# Changing a minibinder against an elongation factor EFG domain-containing protein

The target was an elongation factor EFG domain-containing protein from Candidatus Lokiarchaeota archaeon.

Target sequence: MILICIEFSPFGEMVEIDAQLVLLEPIYQTTIQIPPELIKKALNLLAKYQLKVNKVFQDNEYQTLIDFFMPVRYAMDFTEDIRNKTSGRAFWQNIFHSFQPVPSDIMDTIISDIRFRKGLSW

Starting binder: NRVLLEFIENDIELLDKHAGVDPEKVKEYKEQLEELAEIAKANPDDEEIGDKVMDAAIRIHYKMMALLN

Co-folded model of the target and the binder:
């Protein structure tokens, strides 16, 4: 998880530049390869983690590929779950994709904790 | 339900990109997927309907993969 301060102008023509603290987290682009009969289990697991499906296609008679984006903070748990749900028949590859703002519900908590520890309790 | 809708919409987009392969089948599958999407949107909290829509969408997915190969 990376802390970055990003300046925004909410109204470009009314510019007084505002400094705003925004926390970013790394995002994987993940591709999993599963037997085609297991596609439902895989899609349900993606729904459990509220992950965005990018692409689903059958690569060949024996494999379906699912491409999606996943925050790195989920990677360990997701990997364990997909291995269990597929009885070890899934393969996956994680490639760093981007940094994205953390969800708003956790951002305020993390920002408050950082400000409190640094004596910026405002 | 969001992943279900994303799955259906991605398949519709794929059909739009490959409409020239078999236009009649592409139209048929697209209409079926659009109907499934509407059913899912109309019943967002119904797990049984969502499960049945998912099963139907998966069946169409593999039919269209066989067509587009």
């Amino acid at each position: 998880m990376i802390l970055i301060c990003i300046e925004f102008s909410p109204f470009g023509e009314m510019v007084e530049i505002d400094a705003q603290l925004v926390l970013l987290e790394p995002i994987y682009q993940t591709t999993i390869q599963i037997p085609p009969e297991l596609i439902k289990k895989a899609l349900n697991l993606l729904a459990k983690y509220q992950l965005k499906v990018n692409k689903v296609f059958q690569d060949n008679e024996y494999q379906t590929l699912i491409d999606f984006f996943m925050p790195v903070r989920y990677a360990m748990d997701f990997t364990e779950d997909i291995r269990n749900k597929t009885s070890g028949r899934a393969f996956w590859q994680n490639i760093f994709h981007s940094f994205q703002p953390v969800p708003s519900d956790i951002m305020d908590t993390i920002i408050s904790d950082i400000r409190f520890r640094k004596g910026l309790s405002w | 339900n969001r992943v279900l809708l994303e799955f259906i919409e991605n398949d519709i987009e794929l059909l739009d990109k490959h409409a020239g392969v078999d236009p009649e089948k592409v139209k048929e599958y697209k209409e079926q997927l659009e109907e499934l999407a509407e059913i899912a949107k109309a019943n967002p909290d119904d797990e049984e309907i969502g499960d049945k829509v998912m099963d139907a969408a998966i069946r169409i997915h593999y039919k269209m993969m066989a067509l587009l190969n």

All structures and shifts in binding described here came from computation, not measurement.

## Trial 1: K27->R, K52->R and Y62->R

The thing to know about K27->R, K52->R and Y62->R is that together they greatly strengthened predicted binding, giving a new baseline. Binder positions 27 and 52 made no steady target contact. In helix 3, Y62 had touched target P36, I39, Q58 and T64, whereas R62 kept only P36. Binder F7 lost target I39, while binder N10 moved its hydrogen bond from the backbone of target N54 to that of V56. Helix 1 may have settled better, but the contacts did not clearly explain the gain.

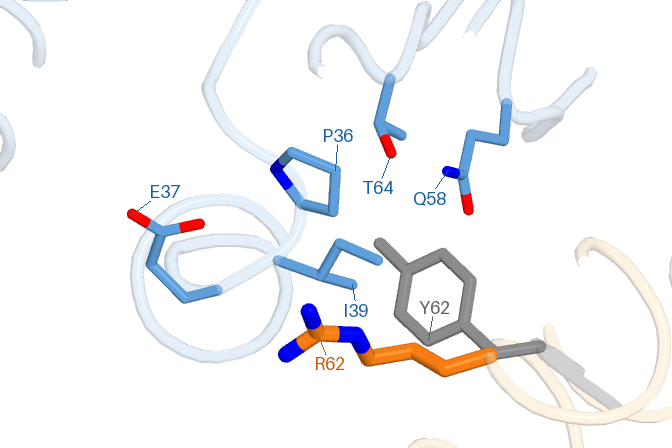
Y62->R, with the old side chain gray, the new one orange, and target P36, E37, I39, Q58 and T64 blue. Here and below, any dashes link polar atoms that lie close in one sampled model; the description keeps to bonds found in a majority of the models.

## Trial 2: R2->P and R62->D

For the R2->P and R62->D variant, predicted binding deteriorated sharply, so the baseline stood. Binder R2 had hydrogen-bonded to the backbone of target Q50, and R62 had rested on target P36. The variant could not be placed reliably. One possible cause was repulsion between the new aspartate and target E37.

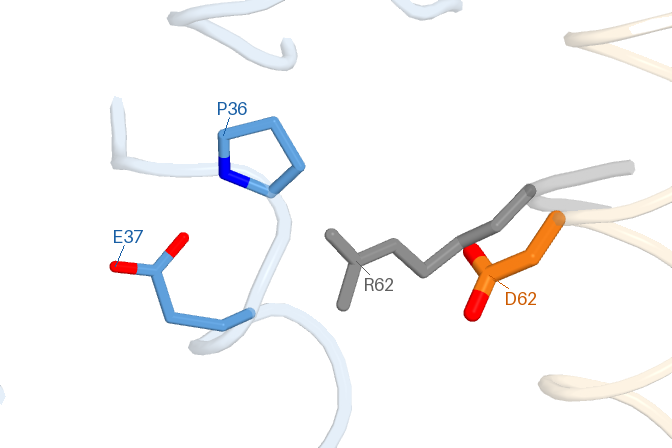
R62->D beside target P36 and E37.

## Trial 3: F7->L, L14->M, D51->P and I58->L

When F7->L, L14->M, D51->P and I58->L were introduced, modelled binding weakened greatly. Binder F7 had covered target L43 and V56, L14 had grazed V56 and F57, and I58 had met I39 and K40. No dependable complex emerged. Proline could not keep binder D51's salt bridge to target K40 and may also have disturbed helix 3.

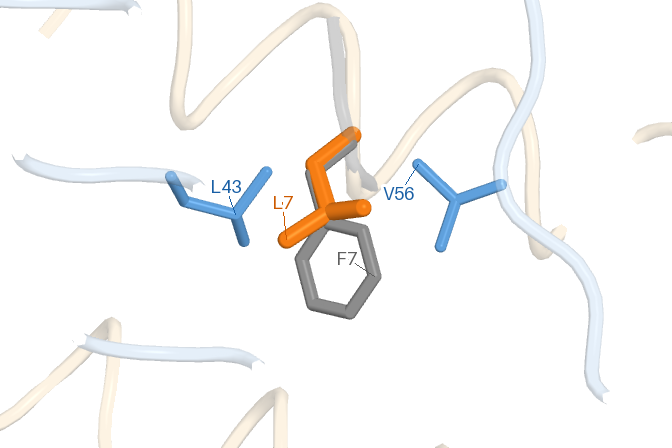
F7->L laid onto the baseline pose, with target L43 and V56.

## Trial 4: E6->K, D51->L, I58->H and R62->M

Together, E6->K, D51->L, I58->H and R62->M greatly weakened the predicted interaction, leaving the binder's position uncertain. Binder E6 had lain against target K52, and D51 had paired with target K40, so both lysines lost an acidic neighbor. Histidine probably also suited target I39 less well than the nonpolar I58 had.

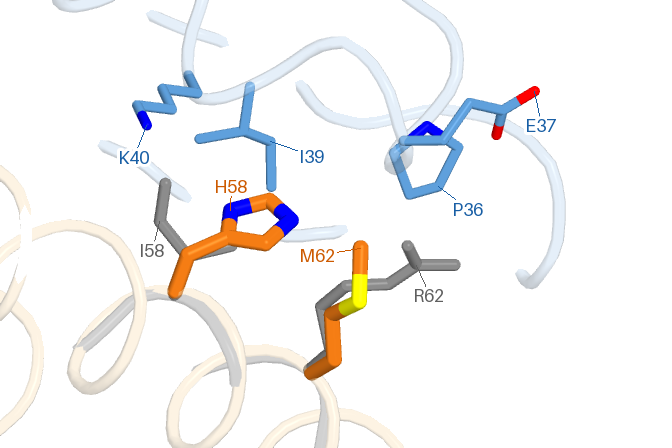
I58->H and R62->M laid onto the baseline pose, with target P36, E37, I39 and K40.

## Trial 5: V3->Y and E6->V

For V3->Y with E6->V, computed binding fell steeply, and no trustworthy arrangement was found. In helix 1, V3 had nestled among target L43, A47 and V53, where tyrosine was probably too bulky. Valine's side chain also could not replace binder E6's hydrogen bond to the target V53 backbone.

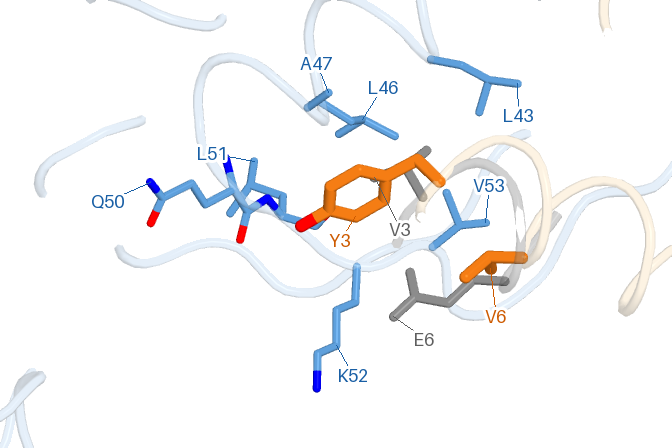
V3->Y and E6->V near target L43, A47, K52 and V53.

## Trial 6: E6->K, L14->Y and I58->L

Once E6->K, L14->Y and I58->L were introduced, predicted binding became much weaker. Binder K6 touched target V53 but lost E6's hydrogen bond and its contact with target K52, perhaps through repulsion between the lysines. Binder Y14 made no lasting contact, while L58 retained target I39 and K40. Elsewhere, binder R62 lost target P36, and M65 lost target F57.

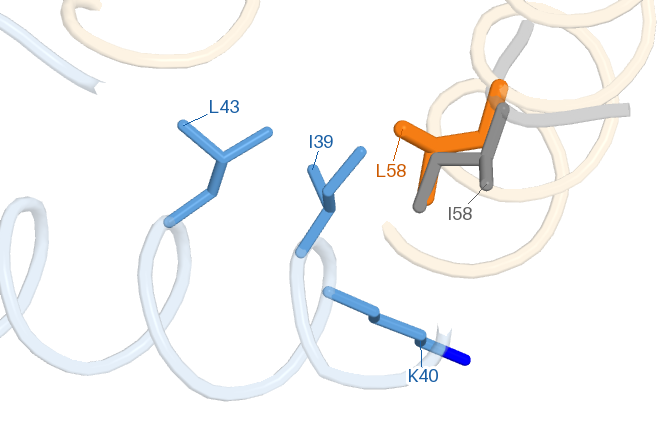
I58->L beside target I39, K40 and L43.

## Trial 7: N10->E, M54->A and N69->S

The combined effect of N10->E, M54->A and N69->S was a far weaker predicted interaction, with no reliable structure. Binder N10 had hydrogen-bonded to the target V56 backbone, M54 had covered target L43, and N69 had brushed target Q58. Glutamate lacks asparagine's hydrogen-bond donor and alanine lacks methionine's reach, so either could have contributed.

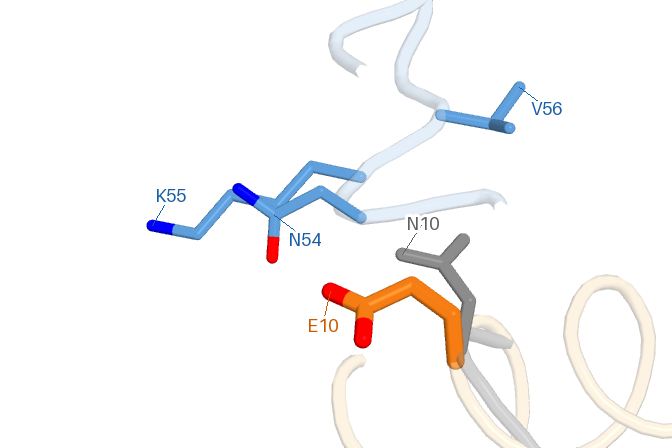
N10->E laid onto the baseline pose, with target N54, K55 and V56.

## Trial 8: V3->I and D55->V

For the V3->I and D55->V variant, modelled binding deteriorated badly, and placement was uncertain. Valine removed the charge behind binder D55's salt bridge to target K40. Isoleucine added just one carbon at binder position 3, but even that may have crowded target L43, A47 and V53.

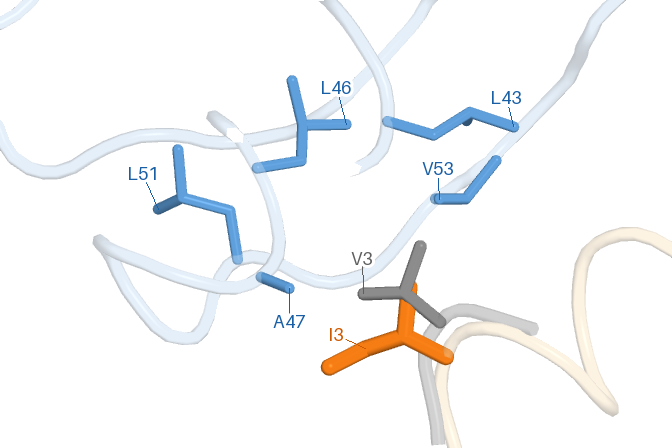
V3->I laid onto the baseline pose, with target L43, A47 and V53.

## Trial 9: V3->Y and R62->Q

With V3->Y and R62->Q in the binder, predicted binding dropped sharply, and no credible complex formed. Binder R62's contact with target P36 was at stake, but a second poor result with Y3 suggested that a ring did not fit where valine had met target A47 and V53.

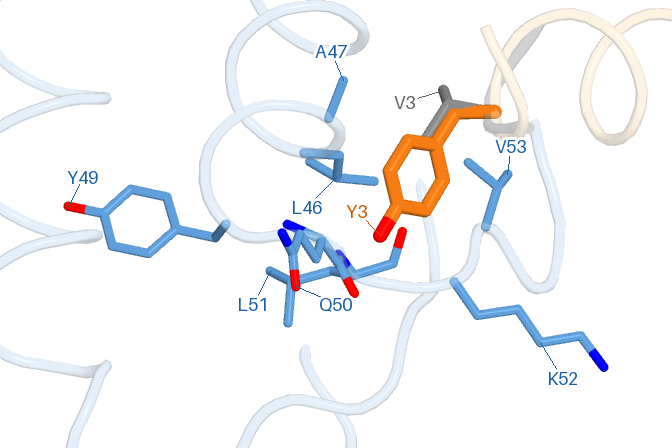
V3->Y laid onto the baseline pose, with target L46, A47, L51 and V53.

## Trial 10: R2->V, N10->Q, D11->E and M54->V

Taken together, R2->V, N10->Q, D11->E and M54->V greatly weakened the computed interaction, leaving the new contacts unresolved. Binder R2 and N10 had hydrogen-bonded to the target backbone at Q50 and V56, while D11 had only skimmed V56. Glutamine may have been too long to preserve N10's bond, and valine too short to replace M54 against target L43.

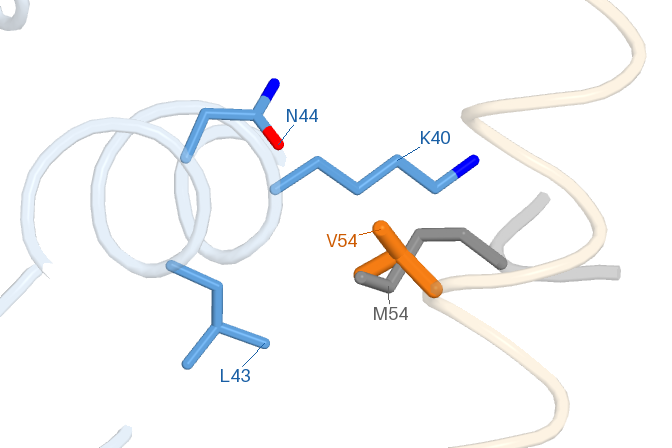
M54->V beside target K40, L43 and N44.

## Trial 11: E6->D and L14->I

For the E6->D and L14->I variant, predicted binding improved, and it became the baseline. Binder D6 kept the hydrogen bond to the target V53 backbone and leaned on V53 instead of K52. Binder I14, like leucine, only grazed target V56 and F57. Binder F7 regained target I39, while R62 lost target P36. The shorter acid may have let helix 1 sit more snugly.

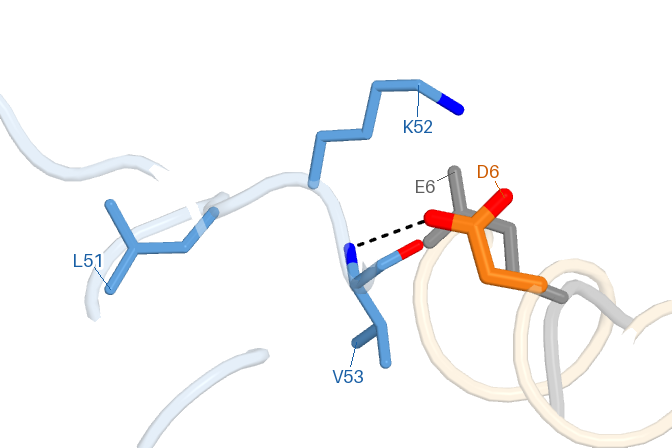
E6->D beside target L51, K52 and V53.

## Trial 12: V3->I and D6->W

When V3->I and D6->W were introduced, modelled binding weakened severely, with no convincing placement. Binder V3 had fitted among target L43, L46, A47 and V53, and D6 had bonded to the V53 backbone. Enlarging both neighbors on one helical face probably held helix 1 away from the target.

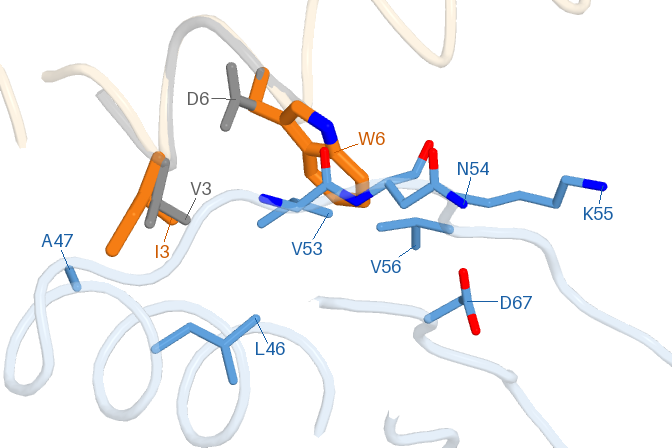
V3->I and D6->W laid onto the baseline pose, with target L46, A47, V53 and K55.

## Trial 13: R2->P, V3->T, D6->S and N10->V

The thing to know about R2->P, V3->T, D6->S and N10->V is that they strengthened the predicted interaction, making a new baseline. Binder R2 had held a positive charge near target K52, whereas P2 rested against Q50 and K52. Binder T3, about valine's size, lost target V53 but kept L43, L46 and A47, adding hydrogen bonds to the backbone of L46, A47 and L51. Binder S6 preserved the bond to target V53 and touched K52. Binder V10 gave up asparagine's hydrogen bond but lay along target V53, K55 and V56.

Helix 3 also gained contacts with target P36, K40 and L43, although binder F7 lost target I39. Less repulsion and new backbone bonds plausibly helped, but no single change could be credited.

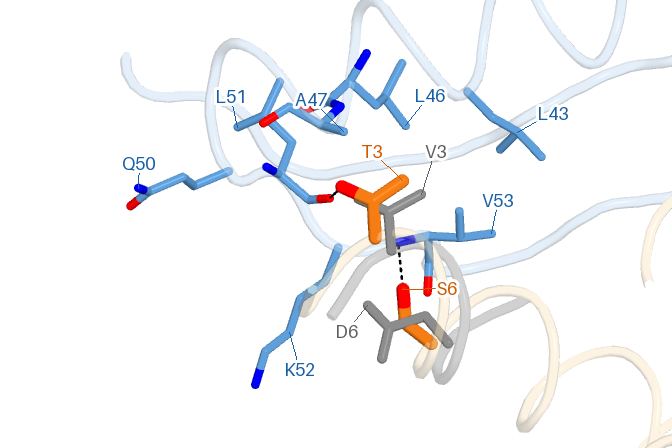
V3->T and D6->S near target L43, L46, A47, L51, K52 and V53.

## Trial 14: P2->I and K17->A

For P2->I with K17->A, predicted binding stayed about the same, and the baseline was kept. Binder I2 met target Q50 and K52 as proline had, so the ring seemed dispensable. Binder position 17 had no stable contact either way, and M65 picked up target F57 without evident benefit.

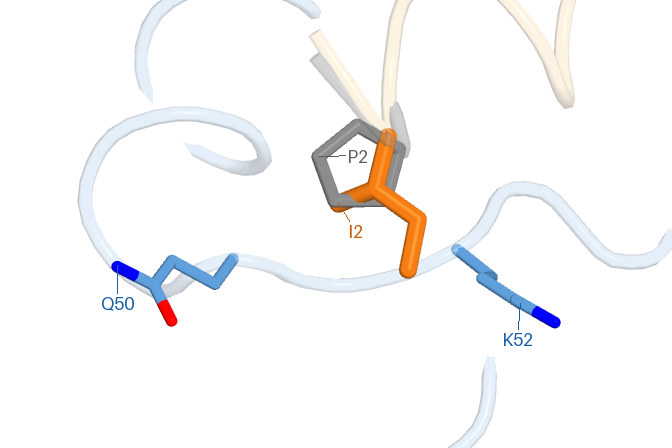
P2->I beside target Q50 and K52.

## Trial 15: S6->D, M54->V and I58->K

Introducing S6->D, M54->V and I58->K made computed binding far weaker and the complex uncertain. Aspartate had served at binder position 6 before, so suspicion fell on helix 3. There, M54 and I58 had both covered target L43. Valine shortened that reach, and lysine probably brought an unwelcome charge beside target I39 and K40.

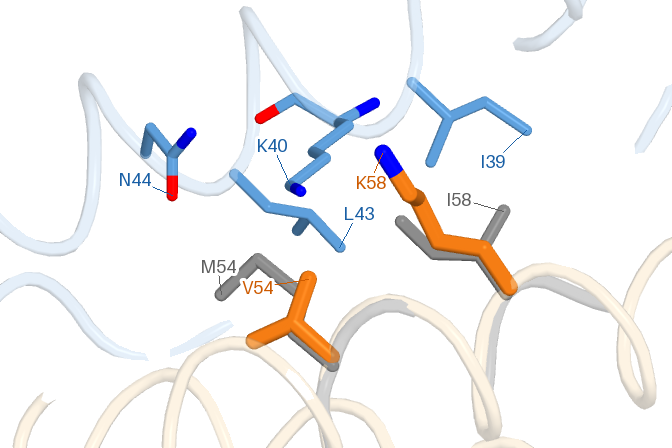
I58->K and M54->V laid onto the baseline pose, with target I39, K40, L43 and N44.

## Trial 16: I14->L and D55->T

Together, I14->L and D55->T left the predicted interaction essentially alone, and neither was carried forward. Binder position 14 still only brushed target V56. Binder T55 replaced the salt bridge to target K40 with a hydrogen bond, suggesting that a neutral polar partner was enough here.

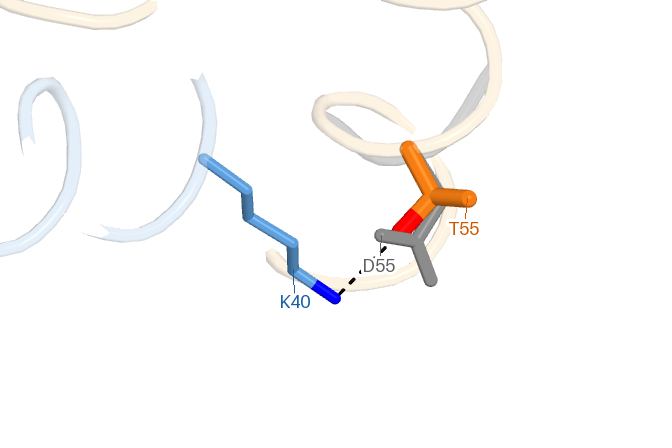
D55->T beside target K40.

## Trial 17: T3->D and V10->Y

For the T3->D and V10->Y variant, modelled binding deteriorated greatly, and no dependable pose remained. Binder T3 had sat against target L43, L46 and A47, where burying a charge would probably be costly. Tyrosine may also have overfilled binder V10's place along target V53, K55 and V56.

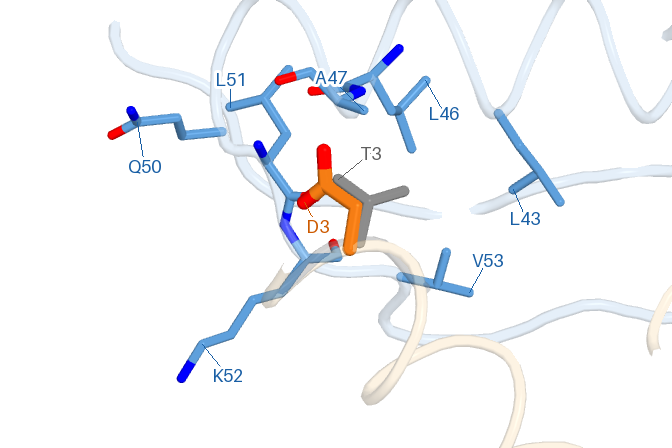
T3->D laid onto the baseline pose, with target L43, L46, A47 and L51.

## Trial 18: N1->S, D11->S and D55->N

When N1->S, D11->S and D55->N were introduced, predicted binding held roughly steady, so the baseline remained. Binder position 1 still grazed target A47, and position 11 lost its faint touch on target V56. Binder N55, like threonine earlier, exchanged the salt bridge for a hydrogen bond to target K40.

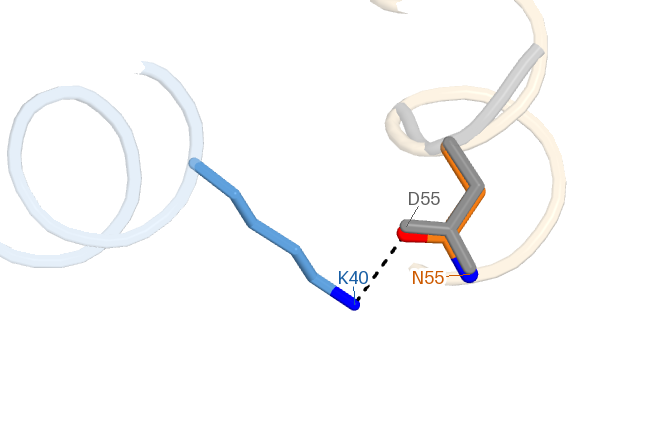
D55->N beside target K40.

## Trial 19: S6->P, V10->I and I58->V

The net effect of S6->P, V10->I and I58->V was a weaker predicted interaction. Binder P6 lost serine's hydrogen bond to target V53, I10 touched target N54 instead of V56, and V58 no longer reached target L43. Binder P2 and T3 also shifted, losing target K52 and L46 while gaining A47 and V53, respectively. Proline may have distorted helix 1.

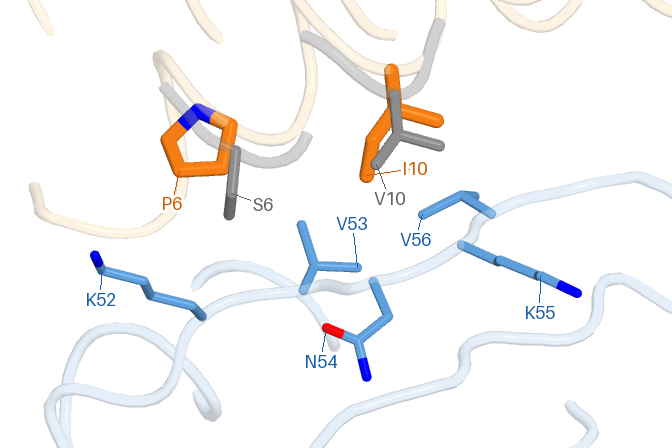
V10->I and S6->P along target K52, V53, N54, K55 and V56.

## The final design and what the target wants

The best design came from trial 13 and was predicted to bind far better than the start, with a confidently modelled interface. It carried R2->P, V3->T, E6->S, N10->V, L14->I, K27->R, K52->R and Y62->R.

Final binder: NPTLLSFIEVDIEILDKHAGVDPEKVREYKEQLEELAEIAKANPDDEEIGDRVMDAAIRIHRKMMALLN

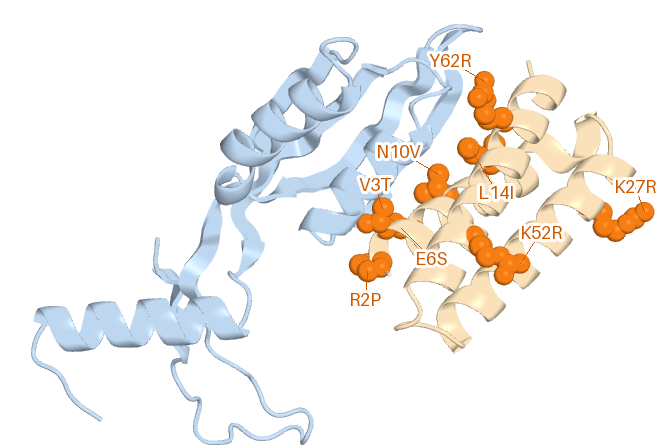
The final complex, with the target pale blue, the binder pale orange, and side chains that differ from the start as orange spheres.

Because changes always came in groups, preferences at single positions remain inferences. On binder helix 1, the predictions favored compact side chains: an uncharged residue at 2 beside target K52, threonine at 3 against target L43, L46 and A47, a small hydrogen-bonding residue at 6 for the target V53 backbone, and valine at 10. Binder F7 spanned target L43 and V56.

On helix 3, they favored keeping nonpolar M54 and I58 over the patch formed by target I39 and L43. Target K40 was well served by binder D51 plus an acidic or neutral polar residue at 55. Binder H61, R62 and M65 completed the interface at target V56, P36 and Q58, respectively.

The predictions argued against extra bulk or charge at binder position 3; lysine, valine, tryptophan or proline at 6; shorter side chains at 54; polar or charged ones at 58; and nonpolar replacements for the acids facing target K40.